The starting design is a 117-residue nanobody modelled against a DUF4019 domain-containing protein from Paenibacillaceae, with all three CDR loops and part of its framework touching the target. Every structure and binding effect described here comes from computation rather than measurement.

Target sequence: MRKSYLKEIVYTLLCGSVIIMSGCTATSTNGNVNNDQPMQRQSKISVEEAETLKELADVWANALKTRDGKPRYEMMSEQAKEKFKQEQIGRSGEDWNFIIGDSSPWVVDYEINMEGMTATITYLTETSEPAKYSMQETVTFIKEQDTFVVDTYQTIF

Starting nanobody: QVQLQESGGGLVQPGGSLRLSCAASGFTFSDRAMRWYRQAPGEEREFVAFISRDGSRTNYADSVKGRFTISRDNGKNTLYLQMNSLKPEDTAVYFCVAQRFFYPDSWGQGTQVTVSS

The two are predicted to dock like this:
Amino acid sequence: MRKSYLKEIVYTLLCGSVIIMSGCTATSTNGNVNNDQPMQRQSKISVEEAETLKELADVWANALKTRDGKPRYEMMSEQAKEKFKQEQIGRSGEDWNFIIGDSSPWVVDYEINMEGMTATITYLTETSEPAKYSMQETVTFIKEQDTFVVDTYQTIF
Amino acid sequence: QVQLQESGGGLVQPGGSLRLSCAASGFTFSDRAMRWYRQAPGEEREFVAFISRDGSRTNYADSVKGRFTISRDNGKNTLYLQMNSLKPEDTAVYFCVAQRFFYPDSWGQGTQVTVSS
Repeated sequence: MRKSYLKEIVYTLLCGSVIIMSGCTATSTNGNVNNDQPMQRQSKISVEEAETLKELADVWANALKTRDGKPRYEMMSEQAKEKFKQEQIGRSGEDWNFIIGDSSPWVVDYEINMEGMTATITYLTETSEPAKYSMQETVTFIKEQDTFVVDTYQTIF
Repeated sequence: QVQLQESGGGLVQPGGSLRLSCAASGFTFSDRAMRWYRQAPGEEREFVAFISRDGSRTNYADSVKGRFTISRDNGKNTLYLQMNSLKPEDTAVYFCVAQRFFYPDSWGQGTQVTVSS
């Protein structure tokens, strides 16, 4: 039952502090528009804020290329930090650390598409095998006081 | 195609030992970090042990530290779990897992370990 185990693991990791795609991941973006008047869909961010968000998304993406999760952790909200901690515990036990991406395939580059306070990151990977692997992340920032932090993130394979 | 086949499970008395093996094929074994997980009846799968690609880093669940040892032989494409001082609560199906990036991705079919008098 390898497919069911893989799906369960992915759902469990994503459900820790993140809305899951059984509509869960999409629930924060899908399905909730039954309301009503158009909200301020154009919550504008300044040009400077947009550049800052892009720089933070680049730090986030580069962390996987360098296999070091500490830069990611340091830009997380408290809820996202707890999710990351639980993921690392589930991956390597209670004596967890910040290492990420320490197994093939290897991230060698990435492209970032910013839409407001959400980054969609598509990774380019390499492996010694002929197979190609895709990986994409969606990262959502929120503003806390005068800084931006990552509040949610989801990996899609 | 990643293939993982566990072996070495069985029935053992409390305090006994078993050594599990996992034969790997269909991928470059030395490029993948590897793990053992286990699942007892009616429970969710739980992490047991991790080993880095070259074997230089290992991690264990608290419940098995000091009793279990994960190792690998990259020349033979084989992952091992030495289980000593076995307890009834170690009874489970044990799974060999190959990591993709930093996620458990490819799973073997599992081997049953039963610790009972």

Numbering is sequential along each chain, not by an antibody scheme. The binder's D31, A33, Q99 and F101 use their backbones to hydrogen-bond with a target loop at S103 and S104. Binder R32 and R57 form salt bridges with target E129 and D102, respectively, while the aromatic CDR3 run of F101, F102 and Y103 covers a largely nonpolar surface. Each mutant is made from, and compared with, the best design so far, called the incumbent.

## Mutant 1: Y103F

What happens when Y103F removes a hydroxyl group from CDR3?

Result: The change is predicted to improve binding, and this mutant becomes the incumbent. Tyrosine touches target R91, T155 and F157 and hydrogen-bonds to T155, whereas phenylalanine keeps only F157. A purely nonpolar group may suit this spot, though the lost contacts do not explain a gain.

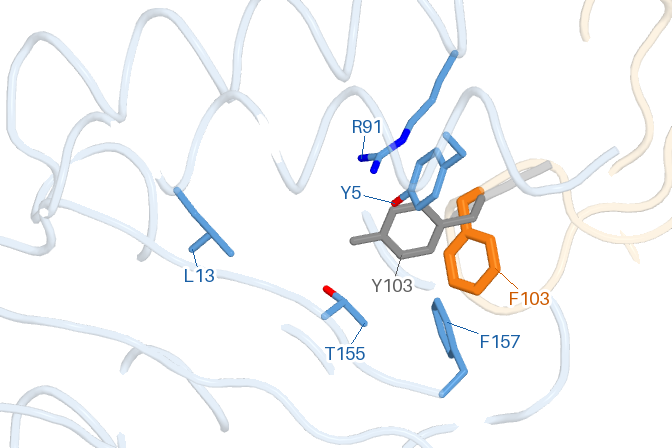
Y103F near target R91, T155 and F157, with the old side chain gray, the new one orange and target residues blue. These views use one predicted model apiece and draw its polar contacts as dashes; the text goes by what most predictions agree on, which may be fewer bonds.

## Mutant 2: Q99R and R100K

How does CDR3 respond to an added positive charge, Q99R, alongside the conservative R100K?

Result: The predicted loss is large. In the incumbent, Q99 hydrogen-bonds to target D102 and S103, and R100 lies against target P105, Y133 and F157. The mutant cannot be placed reliably, so its contacts are unknown.

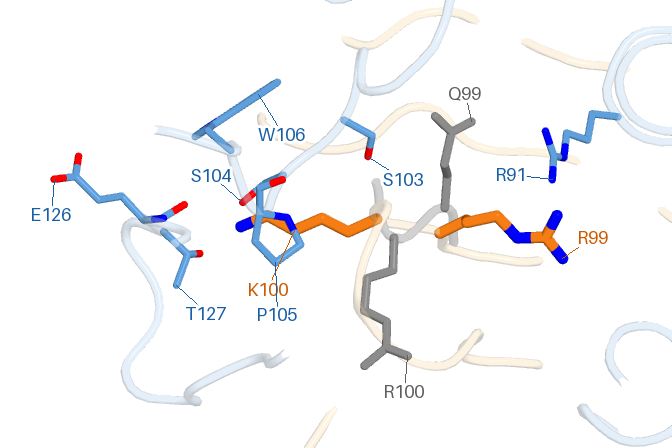
Q99R and R100K laid onto the earlier design's pose, near target R91, S103 and P105.

## Mutant 3: F27L and D31N

In CDR1, F27L removes a ring and D31N a negative charge. What follows?

Result: This mutant is predicted to bind far more weakly. Either residue at 27 only grazes target E129. N31 keeps the backbone bond with target S104 but trades the hydrogen bond to S128 for contact with W106, and the binder shifts. That lost bond may matter, but neither change is tested alone.

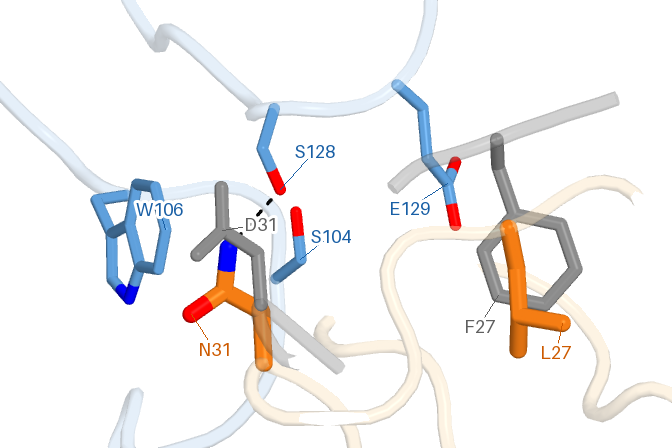
D31N and F27L with target S104, W106, S128 and E129.

## Mutant 4: Q99L and F103Y

What if Q99L puts a nonpolar side chain into CDR3 while F103Y restores the original tyrosine?

Result: Predicted binding is essentially unchanged, and the incumbent stays. L99 retains the backbone bond to target S103 but loses the bond to D102, while Y103 regains its bond to target T155. Glutamine therefore seems dispensable, although the two changes could offset each other.

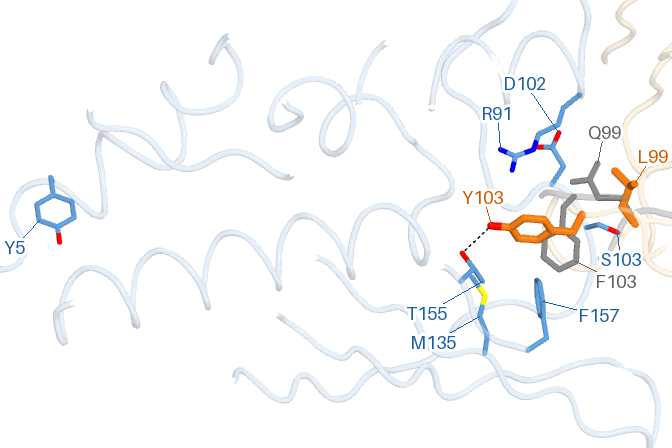
F103Y and Q99L among target D102, S103, T155 and F157.

## Mutant 5: T28Y and N59L

What comes of enlarging a CDR1 residue with T28Y and making a CDR2 residue nonpolar with N59L?

Result: Together they are predicted to impair binding severely. Y28 rests against target S128 without threonine's hydrogen bond to it, while L59 touches target S92 as asparagine does. The missing bond is a plausible cause, but either change could contribute.

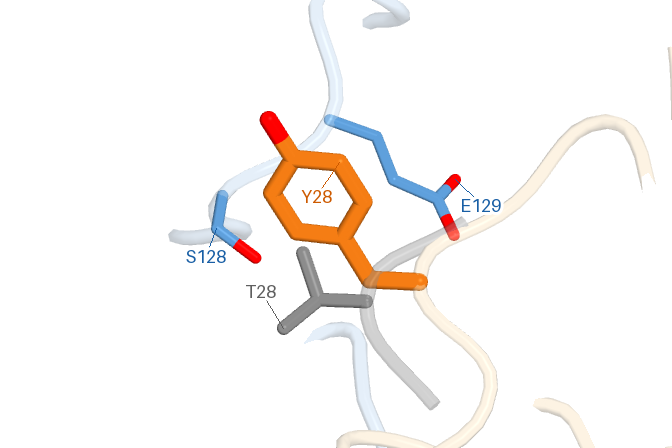
T28Y beside target S128 and E129.

## Mutant 6: F102T

How does a small polar residue compare with an aromatic one in CDR3, as in F102T?

Result: It brings a predicted loss. Threonine still reaches target R91 and I100 and adds a hydrogen bond to the backbone of G101, but it gives up contact with L64. This suggests that nonpolar bulk is worth more here than an extra polar bond.

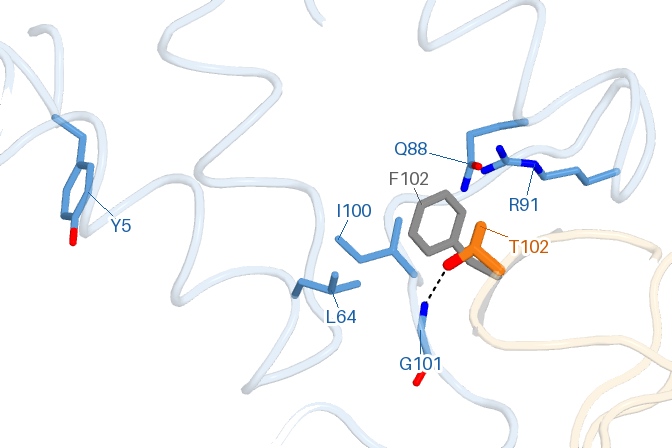
F102T with target L64, R91, I100 and G101.

## Mutant 7: R32Y and F103R

R32Y takes a positive charge from CDR1, and F103R adds one to CDR3. How does the pair fare?

Result: Much weaker binding is predicted. Y32 stays against target S104 but loses the salt bridge to E129 and the hydrogen bond to Y133. In a shifted pose, R103 lies against target Y133 and F157, bringing charge to a position that may prefer a hydrocarbon. The two effects cannot be separated.

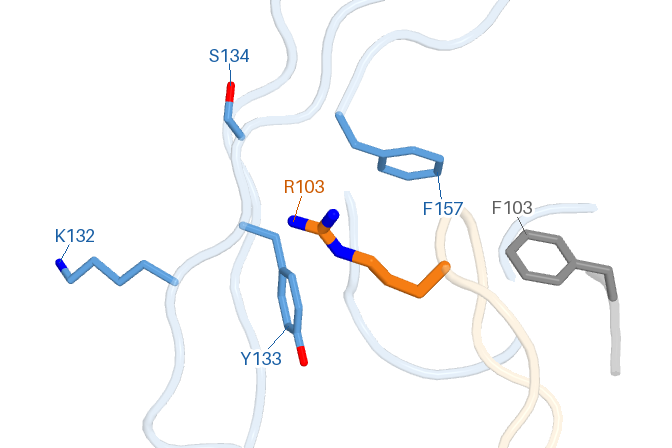
F103R near target Y133 and F157, with the old binder laid onto the new pose.

## Mutant 8: F103P

What does proline do at the same CDR3 position, in F103P?

Result: It is predicted to impair binding greatly. Proline leaves target F157 and finds no lasting partner. The binder moves, and even its R32 in CDR1 loses the salt bridge to target E129, perhaps because proline's constrained backbone reshapes CDR3.

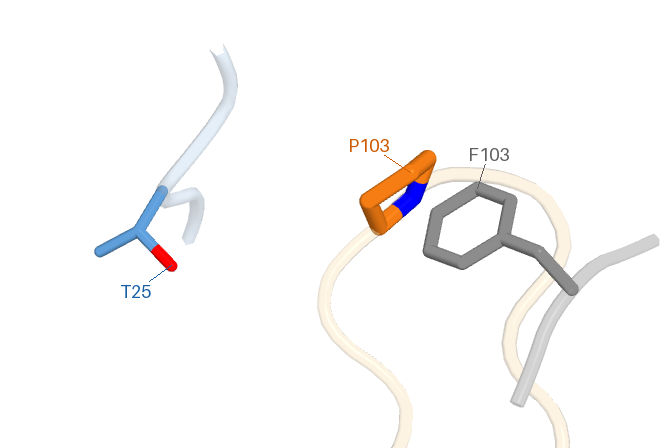
F103P and target T25, with the old binder laid onto the new pose.

## Mutant 9: T28R and D31Y

How do two larger CDR1 side chains, T28R and D31Y, affect binding?

Result: The mutant is predicted to bind more weakly. As the pose shifts, R28 makes a backbone bond with target S128, and Y31 leans on target W106 and S128. Both original side-chain bonds to S128 disappear, hinting that short polar residues fit this edge better.

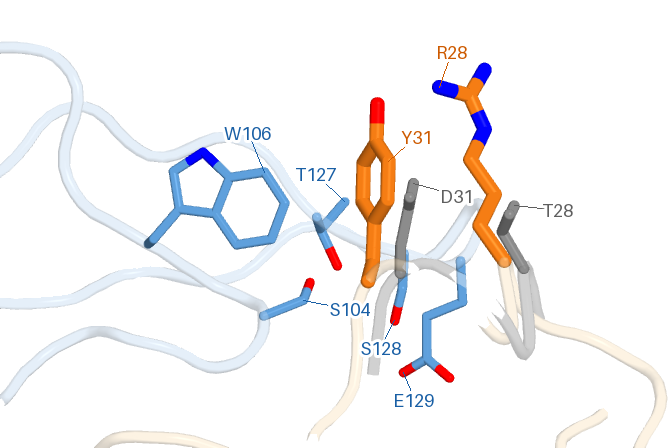
D31Y and T28R beside target S104, W106 and S128.

## Mutant 10: Q99R

What does Q99R do alone, with the binder's R100 left in place?

Result: Again there is a large predicted loss, so this change is enough to cause one. No reliable pose emerges to explain it. Arginine may be too long for glutamine's place beside target S103, or be repelled by target R91.

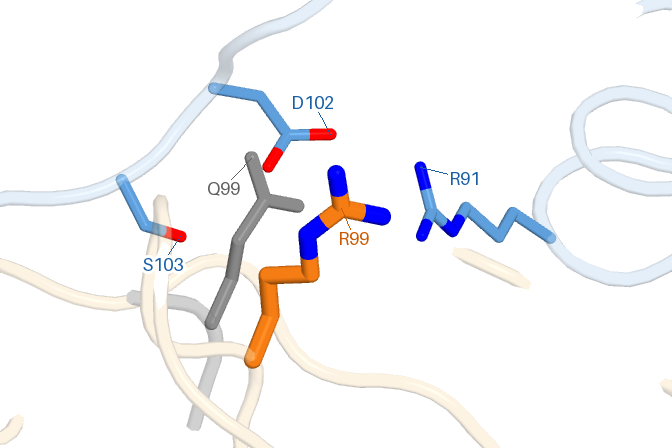
Q99R with target R91, D102 and S103.

## Mutant 11: R32K and F102L

R32K keeps a CDR1 charge, and F102L keeps a CDR3 residue nonpolar. Do such modest changes matter?

Result: They give a predicted gain, and both are carried forward. K32 preserves the contacts with target S104 and E129 but not the bond to Y133. With the binder repositioned, L102 holds target L64 and exchanges R91, I100 and G101 for Y123 and M135. Leucine may supply the nonpolar bulk that threonine lacks, though the credit belongs to the pair.

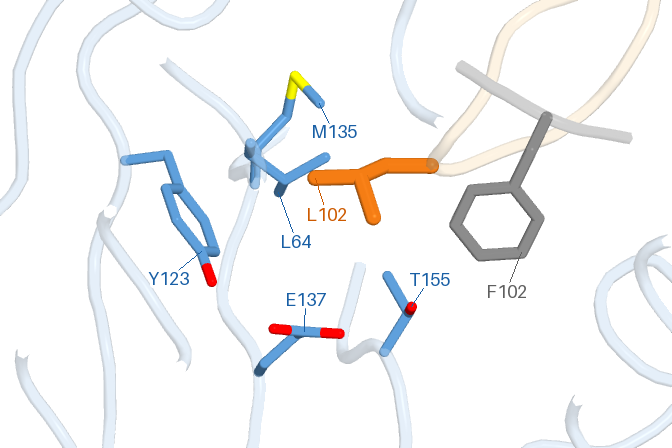
F102L near target L64, Y123 and M135, with the old binder laid onto the new pose.

## Mutant 12: Q99E and F103I

What happens when CDR3 takes a negative charge through Q99E and a branched side chain through F103I?

Result: This mutant is predicted to bind more tightly and becomes the incumbent. The pose shifts, and position 99 leaves target R91, its partner in the previous incumbent, to hydrogen-bond with the backbones of target D102 and S103 and the S103 side chain. I103 maintains contact with target F157. A carboxylate is well suited to backbone NH and serine hydroxyl groups, which may explain the gain, but neither change is isolated.

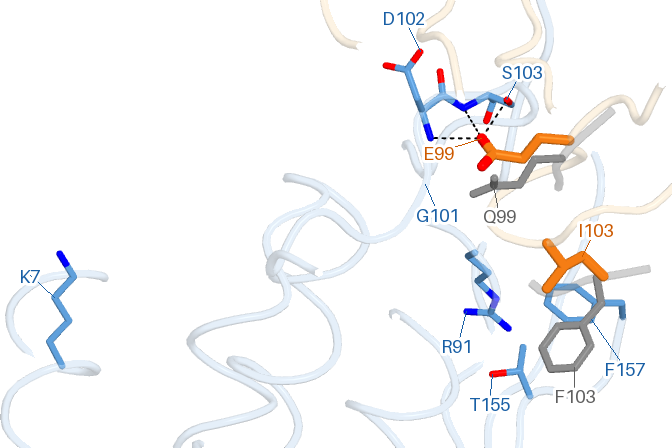
Q99E and F103I among target R91, D102, S103 and F157.

## Mutant 13: R57T and P104V

What follows when R57T shortens a CDR2 side chain and P104V replaces the CDR3 proline?

Result: A steep loss is predicted. T57 gives up both the salt bridge with target D102 and the contact with I99. V104 touches target F157, whereas proline touches R91. The broken salt bridge is a likely contributor, possibly alongside a looser CDR3.

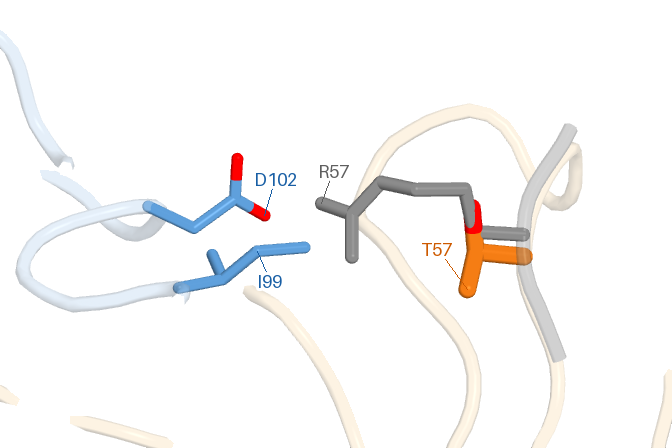
R57T with target I99 and D102.

## Mutant 14: R35W and E99Y

How do aromatic rings compare with charges when R35W in CDR1 joins E99Y in CDR3?

Result: The pair is predicted to impair binding sharply. W35 preserves the contacts with target R91. Y99 also settles against R91, abandoning glutamate's bonds to target D102 and S103. This points toward position 99 without clearing the tryptophan.

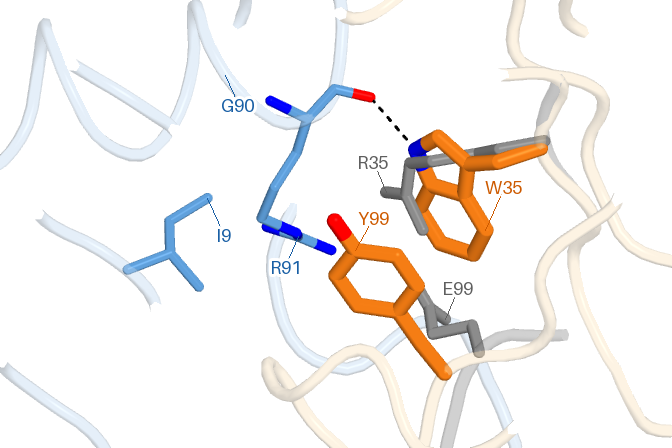
E99Y and R35W near target G90 and R91, with the old binder laid onto the new pose.

## Mutant 15: S52E and P104G

What if S52E adds an acid to CDR2 while P104G makes CDR3 more flexible?

Result: Binding is predicted to be far weaker. Neither new residue holds a stable contact, and in the shifted pose binder R53 loses its hydrogen bonds to target D102. Since S52 just brushes that aspartate, glutamate may be repelled by it. Glycine's loss of contact with target R91 could also contribute.

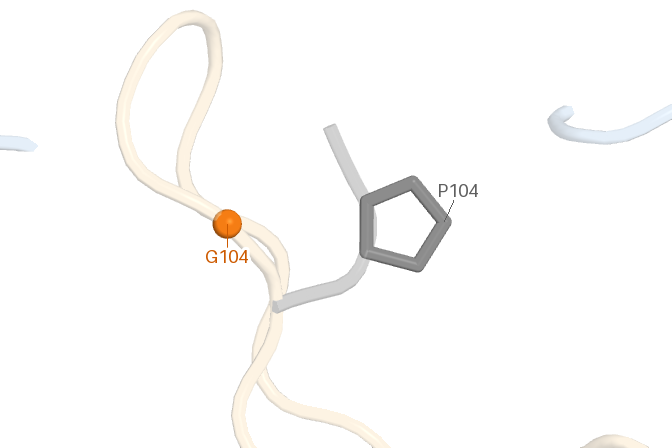
P104G with the old binder laid onto the new pose and no target residue near enough to draw.

## What the predictions favor

The best design overall is mutant 12, which is predicted to bind far more tightly than the start and has a confidently modelled interface. It carries R32K, Q99E, F102L and Y103I, the last by way of phenylalanine.

Final nanobody: QVQLQESGGGLVQPGGSLRLSCAASGFTFSDKAMRWYRQAPGEEREFVAFISRDGSRTNYADSVKGRFTISRDNGKNTLYLQMNSLKPEDTAVYFCVAERFLIPDSWGQGTQVTVSS

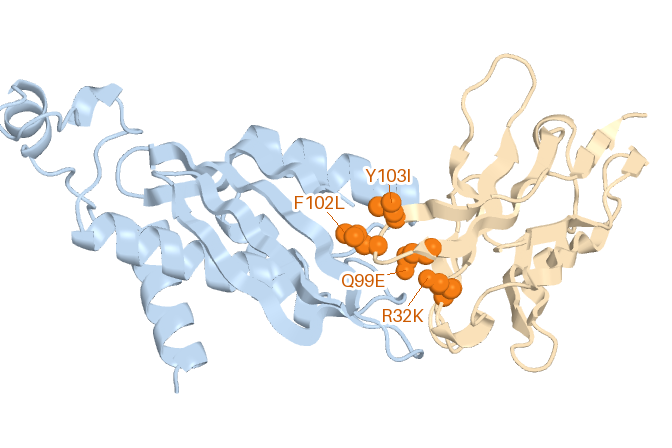
The final complex, with the target pale blue, the binder pale orange and side chains that differ from the start as orange spheres.

The predictions favor a polar grip on the target loop from D102 to S104. Binder D31, A33 and F101 supply backbone bonds, K32 and E99 add further hydrogen bonds, and R53 and R57 pair their positive charges with target D102. Nearby, binder R35, Y37 and F47 hold the target stretch from G90 to G93.

Beside this grip, they favor nonpolar CDR3 side chains: F101 against target P105, T125, M135 and F157, leucine at 102, and phenylalanine or isoleucine at 103 against target F157.

The clearest things to avoid in the binder, each tested alone, are arginine at 99, threonine at 102 and proline at 103. Paired changes also caution against bulky residues at 28 and 31, tyrosine at 32 or 99, an acid at 52, and giving up D31, R57 or P104.